# Shaping a nanobody against a Bacillota aminotransferase

The target is putative aminotransferase A from Bacillota.

Target sequence: MTSDLSVYETNMNLLYDKLTALGFEVERPGGTFYIFPKALEEDANAFCMKAREFDLLLVPSDSFGVKGYVRLAYCIDTEKVKRSLPALEKLAAAYRK

Starting nanobody, numbered sequentially along the chain: QVQLQESGGGLVQAGSSLRLACAATGSSRIFHIMGWYRQAPGKQRGMVAIITDGGSARYADSVKGRFTISRDNAKNTVYLQMNSLKPEDTATYYCHADRFDDSGLISGADDYWGQGTQVTVSS

The two are predicted to dock like this:
Amino acid sequence: MTSDLSVYETNMNLLYDKLTALGFEVERPGGTFYIFPKALEEDANAFCMKAREFDLLLVPSDSFGVKGYVRLAYCIDTEKVKRSLPALEKLAAAYRK
Amino acid sequence: QVQLQESGGGLVQAGSSLRLACAATGSSRIFHIMGWYRQAPGKQRGMVAIITDGGSARYADSVKGRFTISRDNAKNTVYLQMNSLKPEDTATYYCHADRFDDSGLISGADDYWGQGTQVTVSS
């Protein structure tokens, strides 16, 4: 039986590695169940609405007192995390010029 | 509509214990993450302790070994047992709850905050 902490660390590493590879400004989480990449446009709400086009249900981090970032929870099923990685690629590609 | 109600704050001396509780009303569905954040005047709101619906918990380094988070899913309530309180624990403590939209690939749809409860620790 894999512990929840081991699963969450796997999930966090998958997301962190993909986000950094795609060029997101993001800090590796140390003590939460969330990772906070910087939105790829100034309006984090607009970025979150764009992400929904790829089934990524990102949330602005404004309620945590940090503007311009979005929140991804990684205490979820690893299969969902793995399926999100190509969606993150498509999202980032929508902002590349 | 979901409302979070904190209780258990107060003024205590250093070394004392307090137990905070936060009850969620307006939804019978449990939250994926519940937790406690705190904010002292002039400081940013910071995570204190968070816990998943499966019981996995994480703590800020400053409270590890002194604070214990727990939850009762049947009551939709999260608790924070705060032992060995220090003056630097003085803050407004906010309950936070987050319920994911599982229809998407990565979920974080609805989060809610309580109004806060004051904890003051005198030396």

All structures and binding outcomes here come from computation, not measurement.

## The CDR3 loop

Does S103D leave the binder's affinity intact? No, predicted affinity drops. Ser103, in the binder's CDR3, only grazes target Leu57, and with aspartate there the complex cannot be modelled with confidence. So light a contact does little to explain the loss. The starting sequence remains our working design.

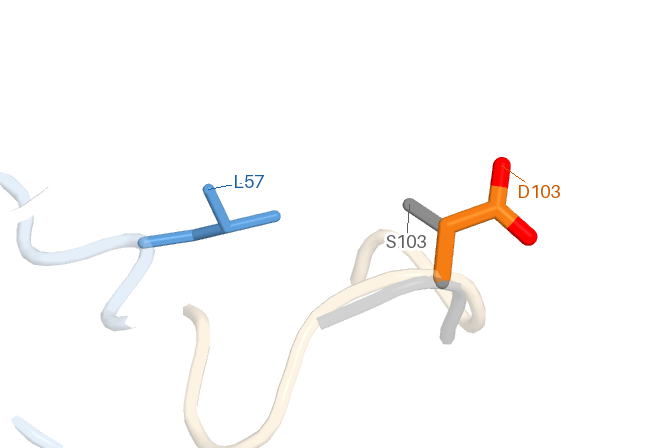
S103D beside target Leu57, with the old side chain in gray, the new one in orange and the target in blue. The close-ups each come from a single predicted structure, whose polar contacts are dashed; a bond that most other predictions lack is treated as absent in the text.

Would R99L+I106L be expected to raise or lower binding? Raise it, most likely. Binder position 99 makes no lasting contact as either residue. Ile106 rests against target Leu15, Leu72 and Ser84, and leucine keeps these partners while adding target Leu56, though its backbone hydrogen bond to target Leu57 is absent in this model. Leucine may fit this largely hydrophobic pocket better, but we cannot divide the credit between the substitutions. Both enter the working design.

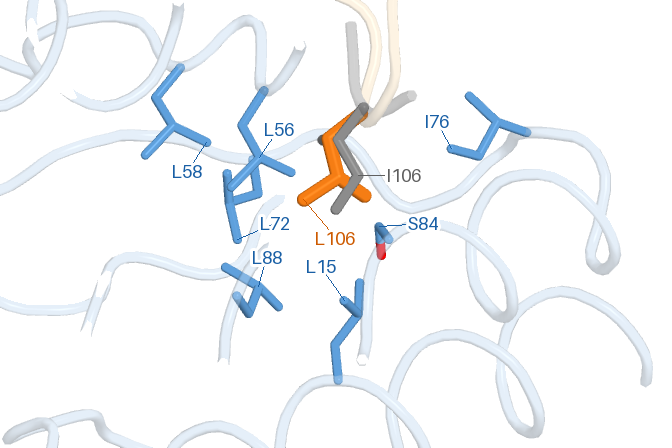
I106L among target Leu15, Leu56, Leu72 and Ser84.

Does A109G compromise binding relative to the working design? No, it is a predicted improvement, and we carry it forward. Alanine and glycine alike only brush target Val59 and Arg71, so the contacts offer no explanation. Glycine permits backbone angles that alanine disfavors, which may help CDR3 settle against the target.

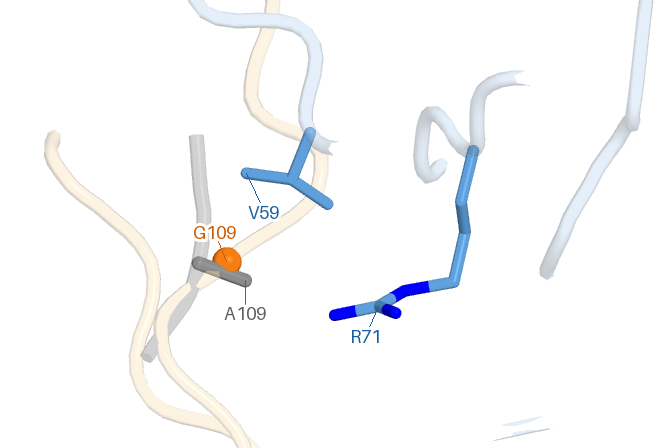
A109G near target Val59 and Arg71.

What does D98A do to the strength of the modelled complex? It weakens it greatly. The binder's Asp98 lies against target Tyr34, hydrogen bonds to it and forms a salt bridge with target Arg71. Alanine can make neither polar interaction and hardly reaches Tyr34. Some contacts shift elsewhere too, but the simplest inference is that this site needs the carboxylate. We keep Asp98.

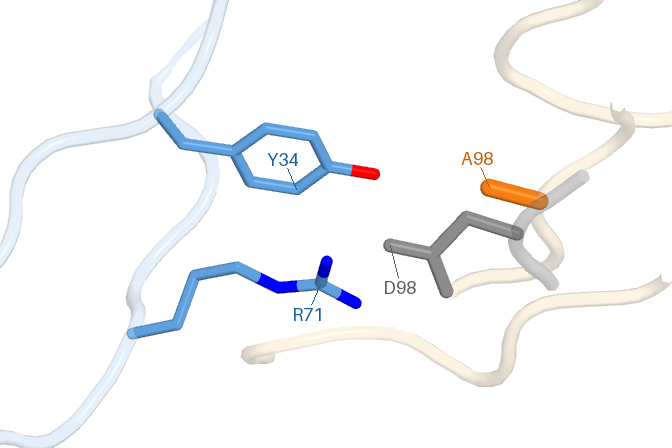
D98A with target Tyr34 and Arg71.

Is affinity preserved with L106Y? No, it is predicted to fall steeply. Tyrosine gives up the contact that the binder's Leu106 makes with target Leu56, but reaches target Leu15, Ala73 and Ile76 and hydrogen bonds to the Ala73 backbone. Next door, binder Leu105 loses its packing on target Ser84. Despite its new partners, the ring is probably too bulky or polar for a pocket that takes leucine and isoleucine. Leu106 stays.

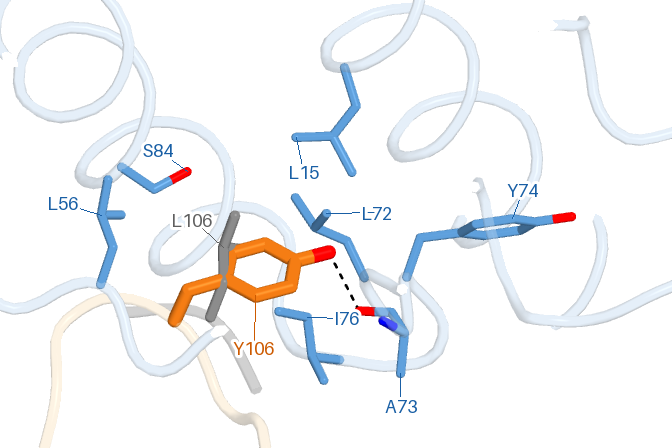
L106Y among target Leu15, Leu56, Leu72, Ala73, Ile76 and Ser84.

Should we expect G108R to raise or lower binding? Lower it, most likely. The binder's Gly108 hydrogen bonds to target Leu57, backbone to backbone. Arginine packs against target Leu57 and Val59 instead, and brings its positive charge close to target Arg52. Repulsion may contribute, as may crowding of a stretch that lies close along the target's backbone. We retain the glycine.

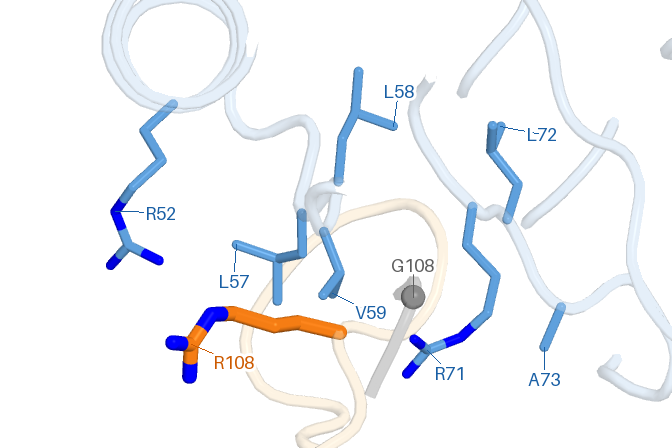
G108R near target Arg52, Leu57 and Val59.

## CDR1 and CDR2 alongside CDR3

Does S56A+F100L compromise binding? No, the prediction improves. In the binder's CDR2, alanine gives up the hydrogen bond from Ser56 to target Asp4 but still rests on target Leu5. In CDR3, Phe100 covers target Ala73, Cys75 and Ile76, whereas leucine keeps only Ala73.

Meanwhile, binder Met47 gains packing on target Gly31 and Thr32, and binder Arg58 hydrogen bonds to the backbone of target Gly30. The smaller side chains may let the nanobody seat better on that loop, though neither is tested alone. This mutant becomes the working design.

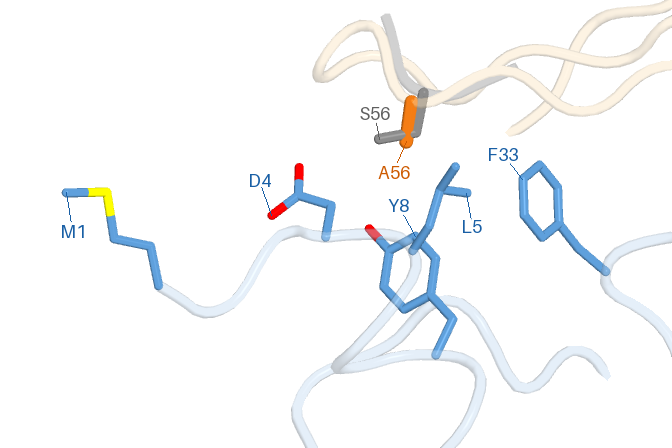
S56A near target Asp4, Leu5 and Tyr8.

How does I33S+D98L affect the strength of the complex? It weakens it severely in the prediction, leaving no reliable binding pose. In the working design, Ile33 of CDR1 packs against target Phe33, Tyr34 and Cys75, while binder Asp98 hydrogen bonds to that same Tyr34. The mutant removes a hydrophobic side chain and a polar one from the same patch, and either loss could matter. Neither substitution is kept.

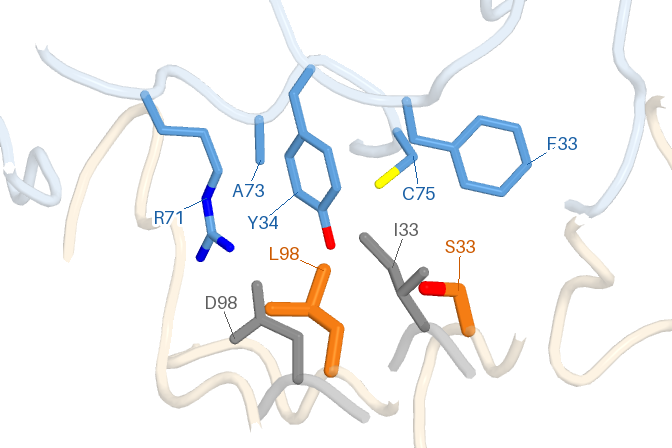
I33S+D98L with target Phe33, Tyr34, Arg71 and Cys75.

Does H32N+S107G leave affinity intact? Yes, predicted affinity is about the same. Binder position 32, in CDR1, has no steady partner before or after. Binder Ser107 makes a backbone hydrogen bond to target Ala73, which glycine loses. However, binder Leu105 gains packing on target Leu56 and takes over from binder Leu106 in bonding to the backbone of target Leu57. This rearrangement may offset the loss. The working design is unchanged.

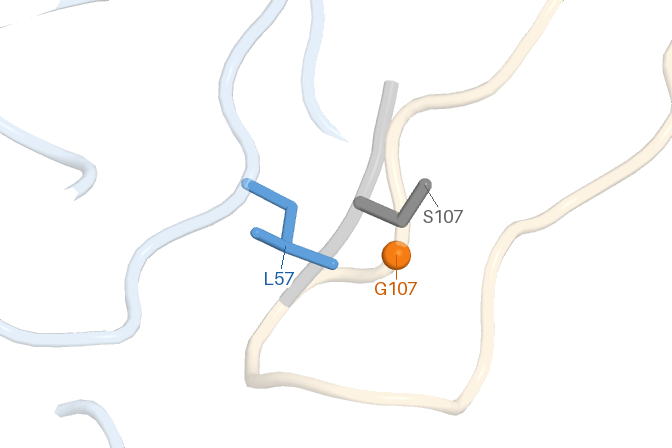
S107G beside target Leu57.

Would L106V+G108D be expected to raise or lower binding? Lower it, most likely, and by a wide margin. Valine at binder position 106 still touches target Leu72 and Ser84 but no longer reaches target Leu56. Aspartate at 108 keeps the backbone bond to target Leu57, packs on target Val59 and trades a backbone hydrogen bond to target Arg71 for a salt bridge. Binder Met47 and Arg58 also lose contacts with the target's Gly30 to Thr32 loop. An underfilled pocket, a side chain in place of glycine, or both could be responsible. We discard the pair.

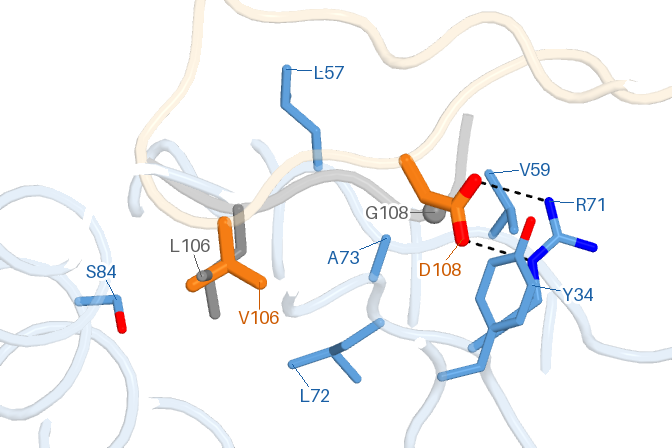
L106V+G108D among target Leu57, Val59, Arg71, Leu72 and Ser84.

Is binding compromised by I50L+S107R? Yes, badly, according to the prediction. In CDR2, leucine keeps Ile50's packing on target Thr32 and Phe33 and adds Tyr34. Arginine at binder position 107 preserves the backbone bond to target Ala73 and also reaches target Cys75 and Ile76. Yet binder Arg58 loses its hydrogen bonds to target Gly30 and Tyr74, and binder Gly108 its bond to target Arg71. Local gains seem to come at the expense of the wider fit, though we cannot say which substitution is responsible. Both are set aside.

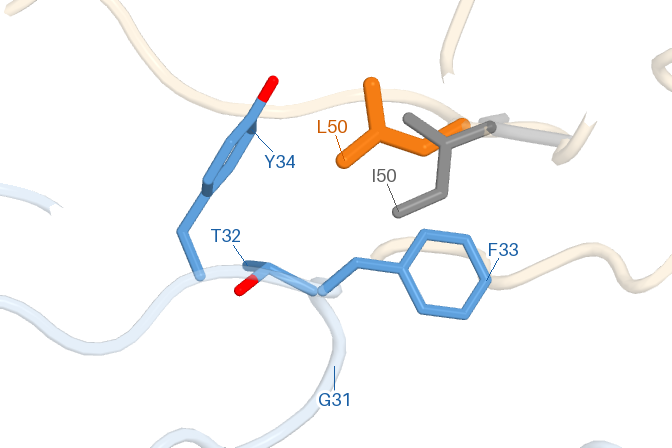
I50L against target Gly31, Thr32, Phe33 and Tyr34.

## Around target Tyr34, Leu57 and Lys80

What does D98E+D101Y do to the strength of the complex? Nothing notable is predicted. Glutamate at binder position 98 keeps the hydrogen bond and packing with target Tyr34 and forms a salt bridge with target Arg71, which fits the idea that the carboxylate is what matters. Tyrosine extends binder Asp101's packing from target Leu57 to Val59, while some packing on target Thr32 and Phe33 slips away. We stay with the working design.

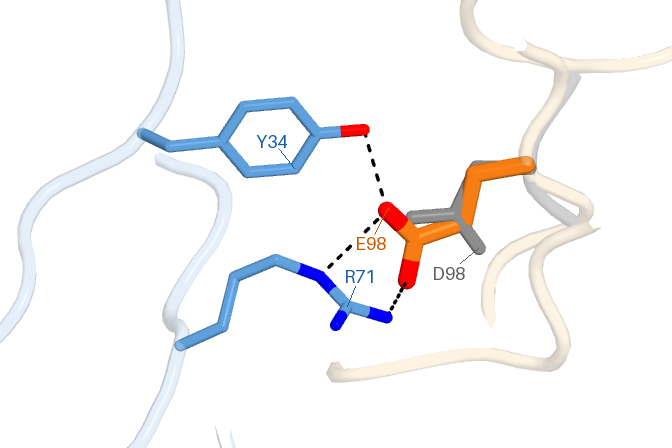
D98E with target Tyr34 and Arg71.

Does affinity survive A57W+D98L? No, the computed affinity drops sharply. The binder's Ala57, in CDR2, only skims target Leu5, and tryptophan adds little more than a graze of target Thr2. Leucine at 98 still packs on target Tyr34 but cannot hydrogen bond to it, and binder Met47 and Ala56 lose their packing. Tryptophan may share the blame, but the result echoes D98A, suggesting that hydrophobic contact cannot replace the acid. We keep neither.

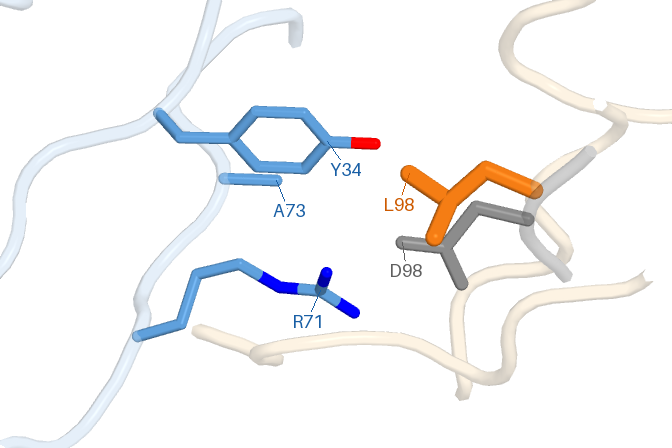
D98L near target Tyr34, Arg71 and Ala73.

Is D101F+D102Q expected to raise or lower binding? Neither; it would likely leave binding about where it is. Like tyrosine, phenylalanine at binder position 101 packs on target Leu57 and Val59. Binder Asp102 has a backbone hydrogen bond to target Lys80, which glutamine only brushes. Either the effects cancel or these positions are tolerant, and the working design stands.

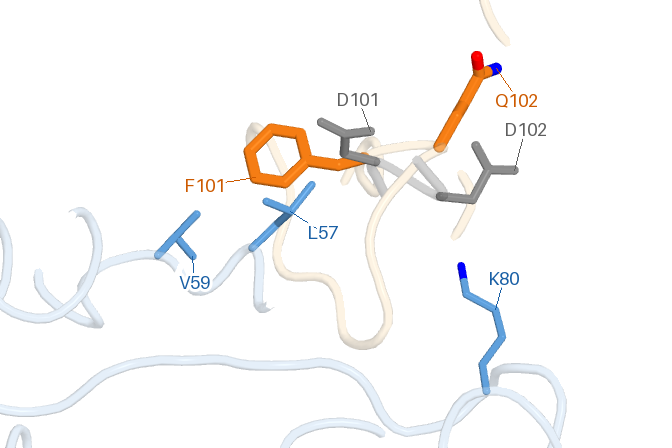
D101F+D102Q near target Leu57, Val59 and Lys80.

Does H32N+S103D compromise binding relative to the working design? No, it is a computed improvement, and both substitutions are adopted. Binder Asn32, like the histidine, has no steady target contact. Binder Asp103 grazes target Leu57, as serine does, and now target Lys80 as well, while binder Gly109 gains a backbone hydrogen bond to target Arg71.

Attraction to the lysine is plausible, but no salt bridge appears, and S103D alone lowers predicted binding in the starting design. Its effect may depend on the substitutions made since, or Asn32 may supply the gain.

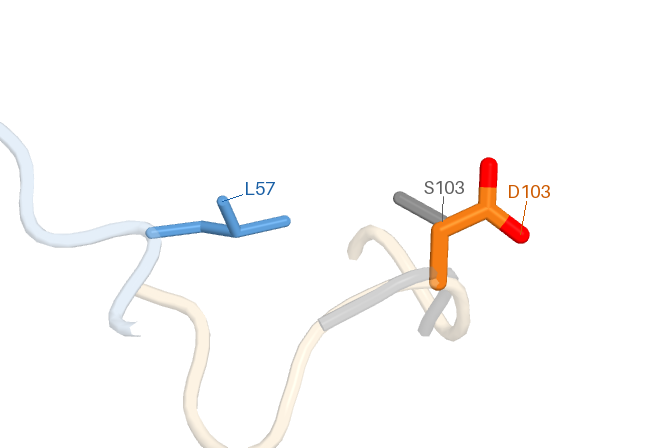
S103D beside target Leu57.

## CDR2 and the target's N-terminal helix

What does A56H+S107G do to the modelled complex? It weakens it substantially. Binder Ala56 rests on target Leu5, whereas histidine packs on and hydrogen bonds to target Asp4 and Tyr8. Glycine at 107 again loses the backbone bond to target Ala73. Binder Met47 and Arg58 also lose contacts with target Gly31 and Gly30, respectively. Since S107G is tolerated in an earlier pairing, suspicion leans toward histidine, without proof. Neither is carried forward.

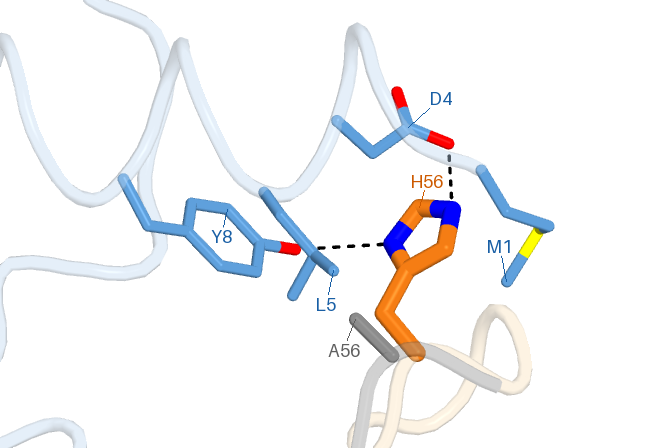
A56H near target Asp4, Leu5 and Tyr8.

Does A56R leave affinity intact? No, predicted affinity drops. Arginine exchanges the alanine's contact with target Leu5 for packing on target Asp4 and Tyr8, and forms a salt bridge with Asp4. Binder Arg58 again loses its bond to target Gly30. As with histidine, a large side chain here seems to disturb the neighboring contacts by more than its new interactions repay. Ala56 stays.

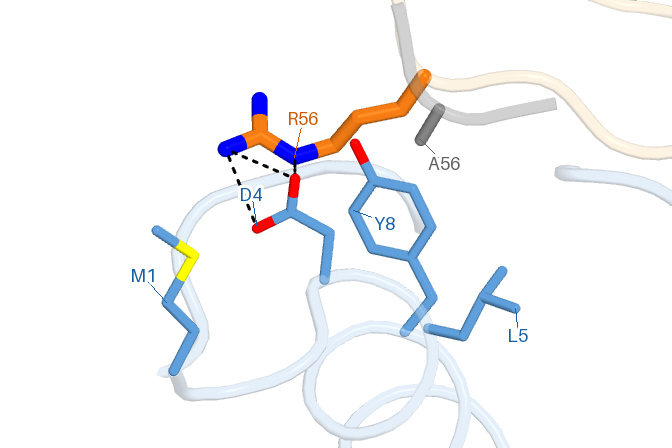
A56R near target Asp4, Leu5 and Tyr8.

## What this target wants from a binder

The best design overall carries H32N+S56A+R99L+F100L+S103D+I106L+A109G. It is predicted to bind far better than the starting nanobody, and its interface is modelled with confidence.

Final sequence: QVQLQESGGGLVQAGSSLRLACAATGSSRIFNIMGWYRQAPGKQRGMVAIITDGGAARYADSVKGRFTISRDNAKNTVYLQMNSLKPEDTATYYCHADLLDDDGLLSGGDDYWGQGTQVTVSS

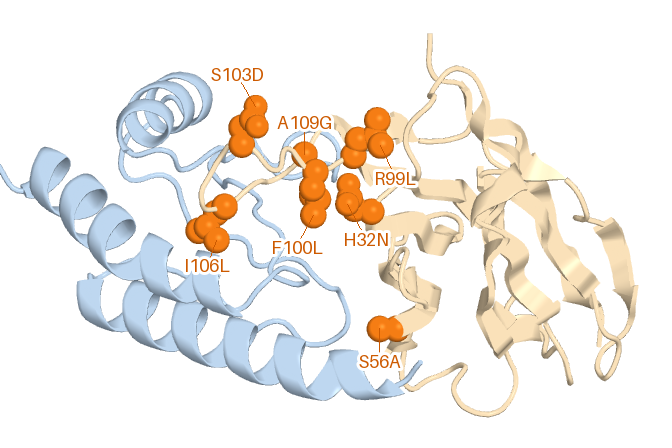
The whole final complex, with the target in pale blue, the binder in pale orange and the side chains that differ from the start as orange spheres.

The predictions favor an acid at binder position 98, facing target Tyr34 and Arg71, with aspartate as the choice and glutamate apparently tolerated. At 106 they favor leucine, filling the pocket of target Leu15, Leu56, Leu72 and Ser84. Around it, binder residues 105 to 109 hold the target through backbone hydrogen bonds, with glycine preferred at 108 and 109.

Binder Ile33, Met47, Ile50, Thr52 and Arg58 cover the target's Gly30 to Tyr34 loop, and Tyr37, His96 and Trp113 pack on target Phe64, although none of these is tested alone. The predictions favor a small residue at binder position 56, alanine in combination with Leu100, while position 101 appears to accept either an acid or an aromatic ring.

They argue against removing the acid at 98, placing tyrosine or possibly valine at 106, putting a charged side chain at 108, or adding bulk at 56. A new hydrogen bond or salt bridge is no guarantee of better predicted binding, especially when existing contacts are lost along the way.